Editing a nanobody against the bacterial Holliday junction branch migration subunit RuvA

Target sequence: MIAFLEGTVQNKPEKALIINVGGMGYLVQVPEIVWTETEIGEAISLYIHTHVREDDLSLFGFPTLSDLTFFKQLISVSGIGPKTGLEFFNTNTSIIKGAILSSDIAILSRTPGIGKKTAERMILELRSKIDPNEVEQRTHGHITENIDEDAMDALMSLGYSRGQVYRVLAKAGEAFENTEDCIKYFLQNV

Starting nanobody, numbered sequentially along the chain: QVQLVESGGGLVQPGGSLRLSCAASGSTSNIKRTGWYRQAPGKQRELVAHIYVNGRADYADSVKGRFTISRDNAKNTVYLQMNSLKPEDTAVYYCNEEQRIFESLSNYGPGTITSWGQGTQVTVSS

Every structure and outcome here comes from computation, and none from an assay.

1. The first mutant has four CDR3 edits: F to W at position 102, L to D at 105, N to Y at 107 and G to P at 109. F102 packs against target I44 and P63, L105 contacts target P31, V34, P63, D67, F89 and T93, and the other two hardly reach RuvA. Together the edits are predicted to improve affinity. The pose shifts, placing W102 on target V34 and P63, Y107 on target T91 and N92, and P109 on target E37 and Y166. D105 hydrogen-bonds to target T93, though it lies near the like-charged target D67. Broader ring packing may explain the gain. This mutant becomes the parent, the design that receives the next edits.

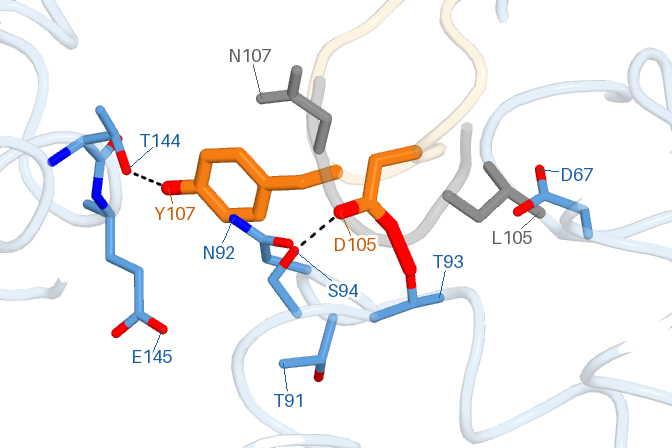
L to D at 105 and N to Y at 107 near target D67, T91, N92 and T93, with old side chains gray, new ones orange and target residues blue. These views use one predicted model apiece and draw its polar contacts as dashes; some don't hold up in repeat predictions, and the text doesn't count them.

2. The edits are E to V at position 103, S to T at 104, Y to E at 107 and Y to W at 108. The first two residues only graze RuvA, while Y107 rests on target T91 and N92, and Y108 on target T144 and Y166. Should these edits be made, predicted recognition deteriorates. E107 forms a salt bridge with target R167 and W108 takes over target T91 and N92, but both CDR3 prolines leave target E37. The rearrangement probably costs more than it returns. The parent stays.

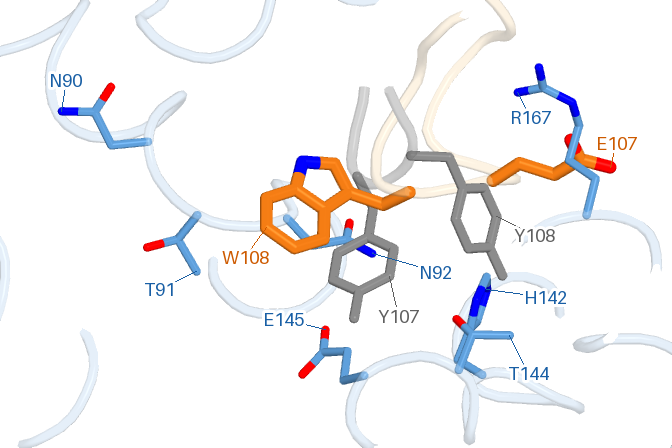
Y to W at 108 and Y to E at 107 near target T91, N92 and R167.

3. This mutant has Y to D at position 52, in CDR2, and G to K at 111, in CDR3. Y52 hydrogen-bonds to target E39 and packs along target E39, G41 and E42; G111 skims the surface. The complex is predicted to form about as readily. D52 keeps only target G41, and K111 finds no steady partner. New contacts from binder N54 and S104 may offset the losses. The parent is retained.

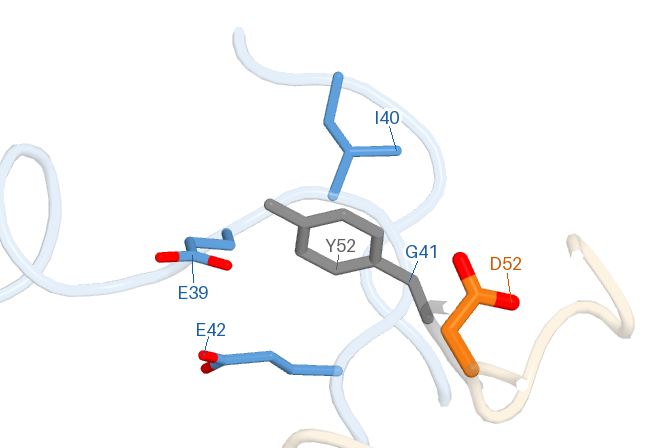
Y to D at 52 beside target E39, G41 and E42.

4. The edits are N to H at position 30 in CDR1, and W to F at 102, S to G at 106 and Y to E at 107 in CDR3. N30 brushes target A43 and S45, W102 covers target V34 and P63, S106 hydrogen-bonds to target D67, and Y107 lies on target T91 and N92. The predicted binding call is a large loss. No reliable pose emerges, so new contacts cannot be read, although altering three contacting CDR3 side chains is a plausible cause. The mutant is dropped.

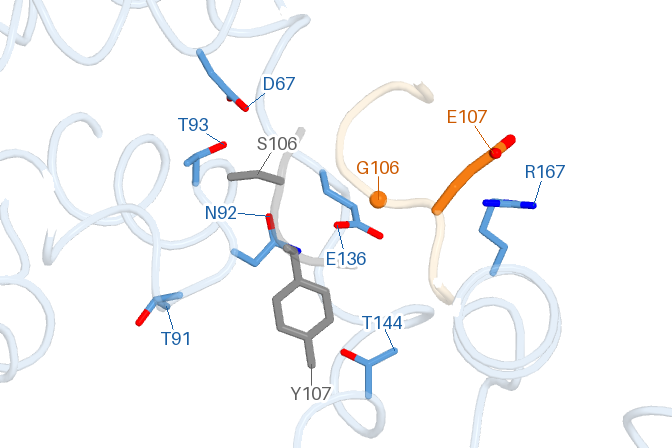
Y to E at 107 and S to G at 106, laid onto the parent's pose near target D67, T91 and N92.

5. Here the edits are K to Y at position 32, in CDR1, and Y to M at 52. Both old residues engage target E39, K32 through a salt bridge and Y52 through a hydrogen bond and packing. With this pair, predicted affinity stays about where it was. Y32 now hydrogen-bonds to target E39, and M52 packs on target G41 and E42, so the two seem to share the old tyrosine's work. The parent stays.

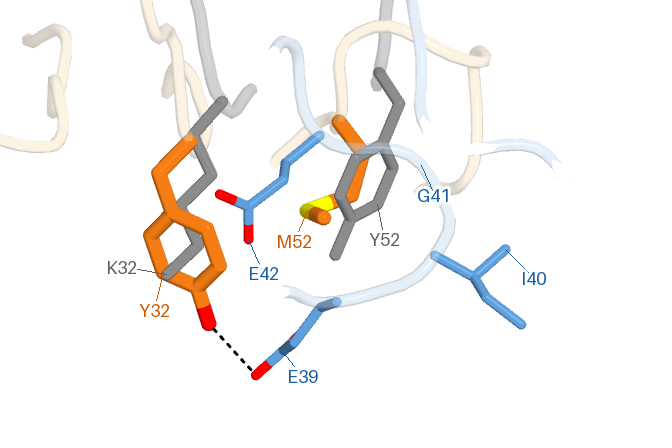
Y to M at 52 and K to Y at 32 beside target E39, G41 and E42.

6. The sole edit is Y to E at position 52, replacing the ring that lies along target E39, G41 and E42. In silico, this should lower affinity. E52 puts a negative charge near target E39, and the backbone hydrogen bonds from binder I31, V53 and N54 to target A43 and G41 disappear. Repulsion probably loosens the pairing with this target strand; the shorter aspartate of mutant 3 showed no such close approach of charges. The edit is dropped.

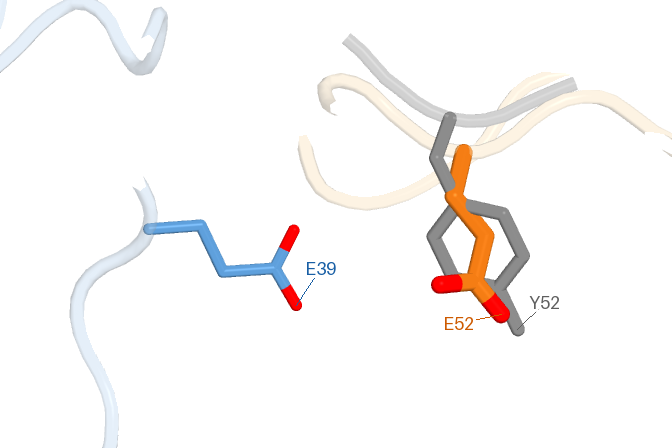
Y to E at 52 near target E39, with the parent laid onto the new pose.

7. The edit is R to L at position 100, in CDR3. R100 forms a salt bridge with target E42 and a hydrogen bond to the backbone of target E37. The change is predicted to weaken affinity. Leucine can make neither bond and scarcely reaches these residues. Binder K32 picks up both partners, but contacts at binder positions 105, 107 and 109 are lost. This acidic patch appears to suit a long, positive side chain, and R100 stays.

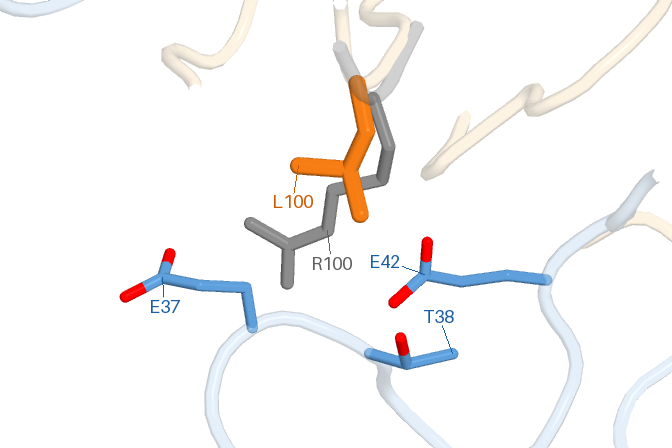
R to L at 100 near target E37, T38 and E42, with the parent laid onto the new pose.

8. This mutant has S to D at position 104 and P to Y at 110. S104 lightly touches target T64, S66 and D67, and P110 packs against target E37. Should both edits be made, recognition is expected to deteriorate. D104 has no steady contact, and Y110 spreads over target V34, E37 and P63 in a shifted pose. Binder W102 loses target V34, and binder D105 and S106 lose hydrogen bonds, suggesting that the new ring crowds the loop. The parent is kept.

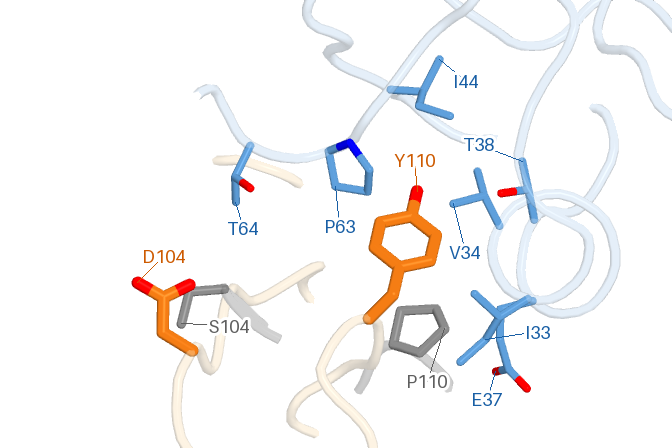
P to Y at 110 and S to D at 104 near target V34, E37, P63 and T64.

9. The single edit is W to F at position 102, where the indole spans target V34 and P63. If the binder undergoes this edit, the modelled complex forms far less readily. F102 keeps target P63 but loses target V34, and contacts gained elsewhere do not compensate. The larger ring seems necessary to cover both hydrophobic residues, which suggests that W102 contributed to the gain in mutant 1 and its removal to the loss in mutant 4. W102 stays.

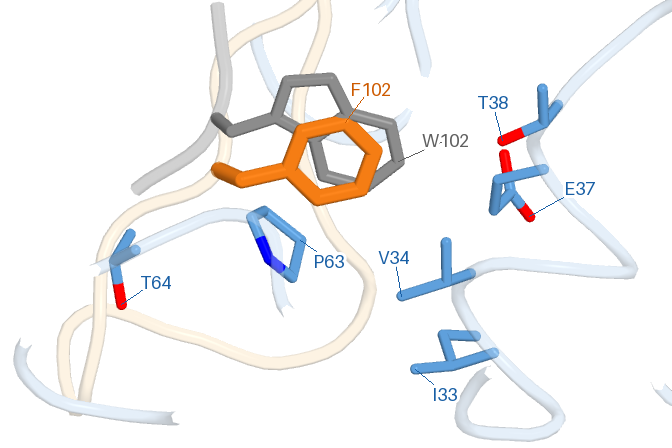
W to F at 102 near target V34 and P63.

10. The edits are Y to D at position 52 and T to V at 112, in CDR3. Y52 lies along target E39, G41 and E42, and T112 grazes target S161. The computed binding call is a loss. V112 packs on target S161, D52 keeps only target G41, and binder N54 trades its backbone bond with target G41 for bonds to target T8 and V9. Since D52 was tolerated in mutant 3, the accompanying edit seems to matter, but the contacts do not show why. The parent stays.

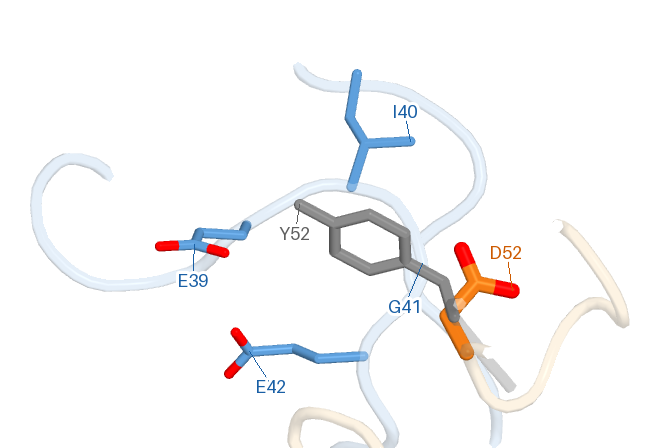
Y to D at 52 among target E39, I40, G41 and E42.

11. This mutant has T to I at position 28, in CDR1, and Q to R at 99, in CDR3. Neither old residue has a steady contact. With these edits, predicted affinity rises. I28 just reaches target A43, R99 has no steady partner, and binder N54 gains packing on target T8. These small changes do not explain the gain or assign it to either edit. The mutant becomes the parent.

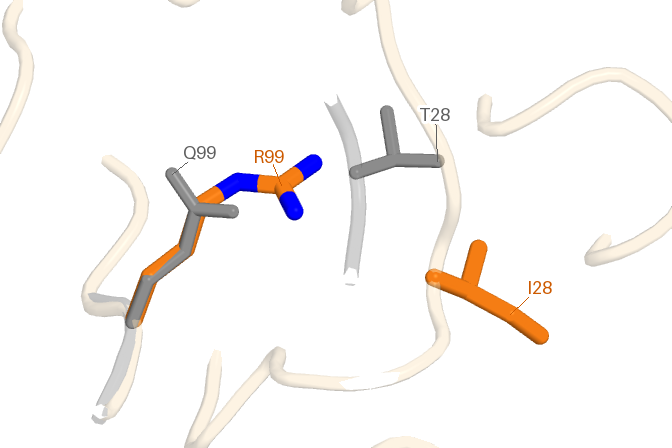
T to I at 28 and Q to R at 99, with the earlier binder laid onto the new pose and no target residue close enough to draw.

12. The edits are S to Q at position 29, N to L at 30, Y to F at 52 and Y to K at 108. S29 and N30 skim the target near A43. Y52 hydrogen-bonds to target E39, and Y108 to target N92. In silico, the set should leave affinity about unchanged. Q29 hydrogen-bonds to target E6, F52 packs along target E39, G41 and E42, and K108 forms a salt bridge with target E145. These contacts may balance the loss of both tyrosine hydrogen bonds and of binder D105's hold on target T93. The parent is retained.

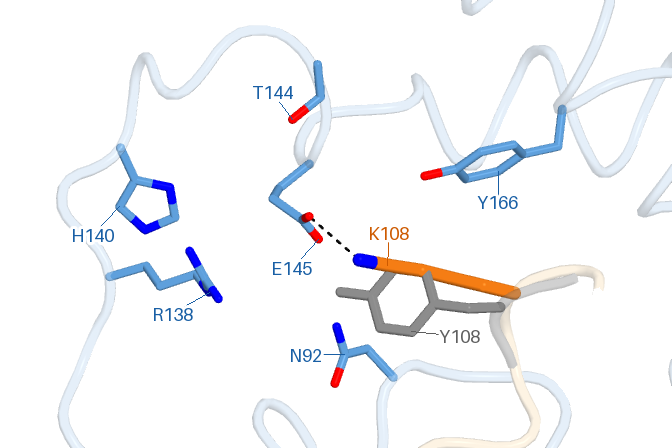
Y to K at 108 near target N92, E145 and Y166.

13. The one edit is G to T at position 111, a CDR3 residue with no steady target contact. It is predicted to improve affinity. T111 has no steady contact either, so the interface offers no explanation. Threonine allows fewer backbone conformations than glycine and might steady the loop. This mutant becomes the parent.

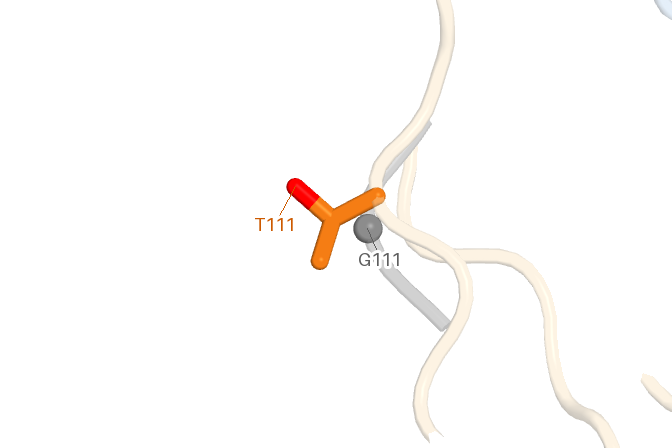
G to T at 111, with no target residue close enough to draw.

14. The edit is Y to I at position 108, where the tyrosine hydrogen-bonds to target N92 and packs on target N92, T144 and Y166. Should it be made, predicted recognition continues essentially unaltered. I108 packs on target H142 and Y166, and binder Y107 also reaches target Y166. Alternative packing apparently makes up for the ring and its hydrogen bond. The parent stays.

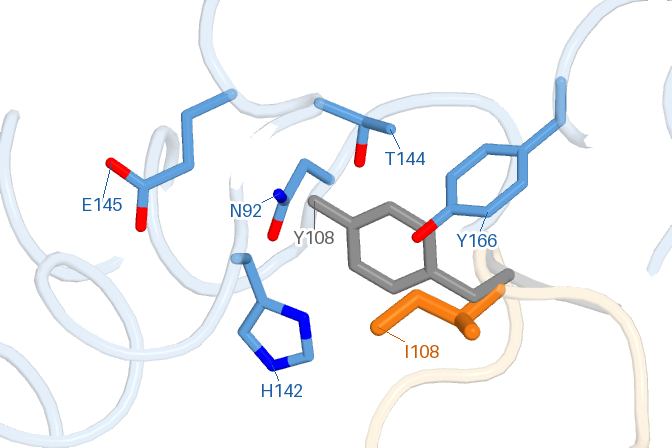
Y to I at 108 near target N92, H142 and Y166.

15. The edits are I to L at position 28, R to H at 33, E to P at 103 and Y to F at 107. The first three residues have little or no target contact, whereas Y107 packs on target N90, T91, N92 and R162. The complex is predicted to form less readily. F107 makes only glancing contacts, and the other three remain peripheral. Lost packing at 107 is a likely cause, though the proline could also distort CDR3. The mutant is dropped.

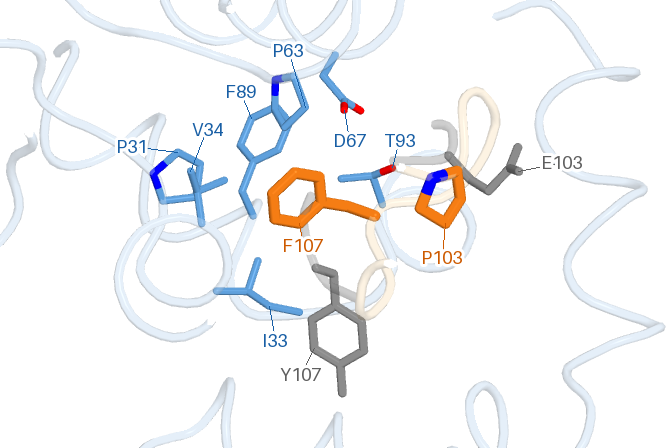
Y to F at 107 and E to P at 103 near target I33, P63 and F89.

16. This mutant has I to R at position 31, R to H at 33, Y to N at 52 and Y to R at 108. I31 pairs its backbone with target A43, R33 has no steady partner, and the tyrosines hydrogen-bond to target E39 and N92, respectively. The predicted binding call is a large loss. R31 keeps the backbone bond, H33 grazes target E39, and R108 engages target E145 and Y166. However, N52 retains only target G41, and binder N54 and R56 lose their bonds to the backbone of target G41 and I40. A loosened CDR2 may contribute, but no edit is isolated. The parent stays.

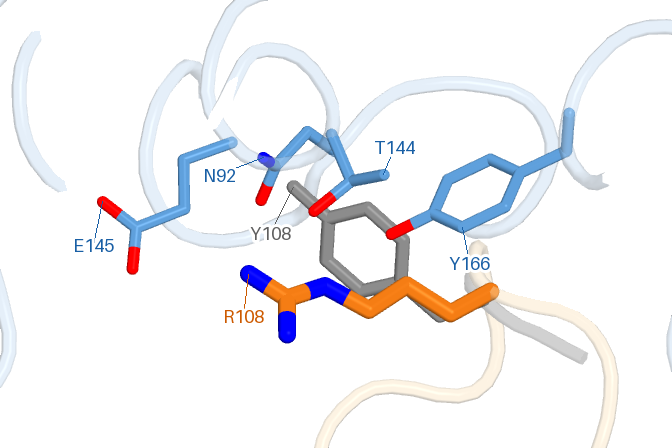
Y to R at 108 near target N92, E145 and Y166.

17. The edits are I to W at position 28, S to Q at 29, V to H at 53 and W to T at 102. I28 brushes target A43, S29 rests on target E6, V53 packs on target T8 and A43 while pairing with the backbone of target G41, and W102 covers target V34 and P63. With these edits, predicted affinity falls steeply. The mutant has no dependable pose. Given mutant 9, losing the tryptophan is a likely cause, although the other edits may add to it. The parent is kept.

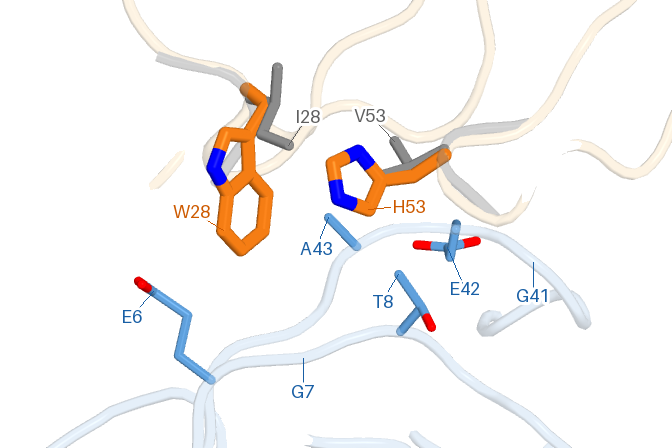
V to H at 53 and I to W at 28, laid onto the parent's pose near target T8, G41 and A43.

The best design is mutant 13, which also carries the edits of mutants 1 and 11. It has a confidently modelled interface and is predicted to bind far better than the starting nanobody.

Final sequence: QVQLVESGGGLVQPGGSLRLSCAASGSISNIKRTGWYRQAPGKQRELVAHIYVNGRADYADSVKGRFTISRDNAKNTVYLQMNSLKPEDTAVYYCNEERRIWESDSYYPPTTITSWGQGTQVTVSS

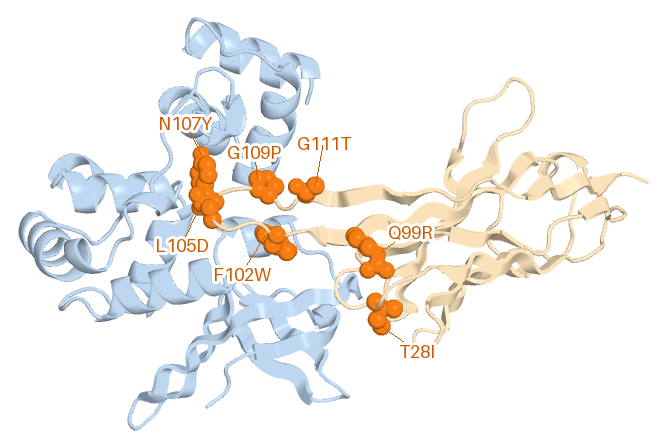
The final complex, with the target pale blue, the binder pale orange and side chains that differ from the start as orange spheres.

The predictions favor a binder that holds two regions of RuvA. At the acidic stretch and strand from target E37 to A43, they favor backbone pairing by binder positions 31, 53 and 54, and a long positive side chain at 100 to meet target E42. Position 52 accepted tyrosine and, alongside other edits, phenylalanine or methionine. Glutamate there is disfavored, and aspartate gives mixed results.

Across the neighboring helices and loop, the clearest preference is for tryptophan at binder position 102, covering target V34 and P63. The favored CDR3 also has D105 at target T93, S106 at target D67, Y107 over target N90 to N92, and prolines at 109 and 110 against target E37, though none of these was tested alone. Position 108 accepts isoleucine as well as tyrosine. Away from steady contact, the predictions favor threonine at 111 and the pair I28 and R99. They argue against shrinking W102, removing the charge of R100, or gaining a new contact at the expense of the established CDR2 and CDR3 contacts.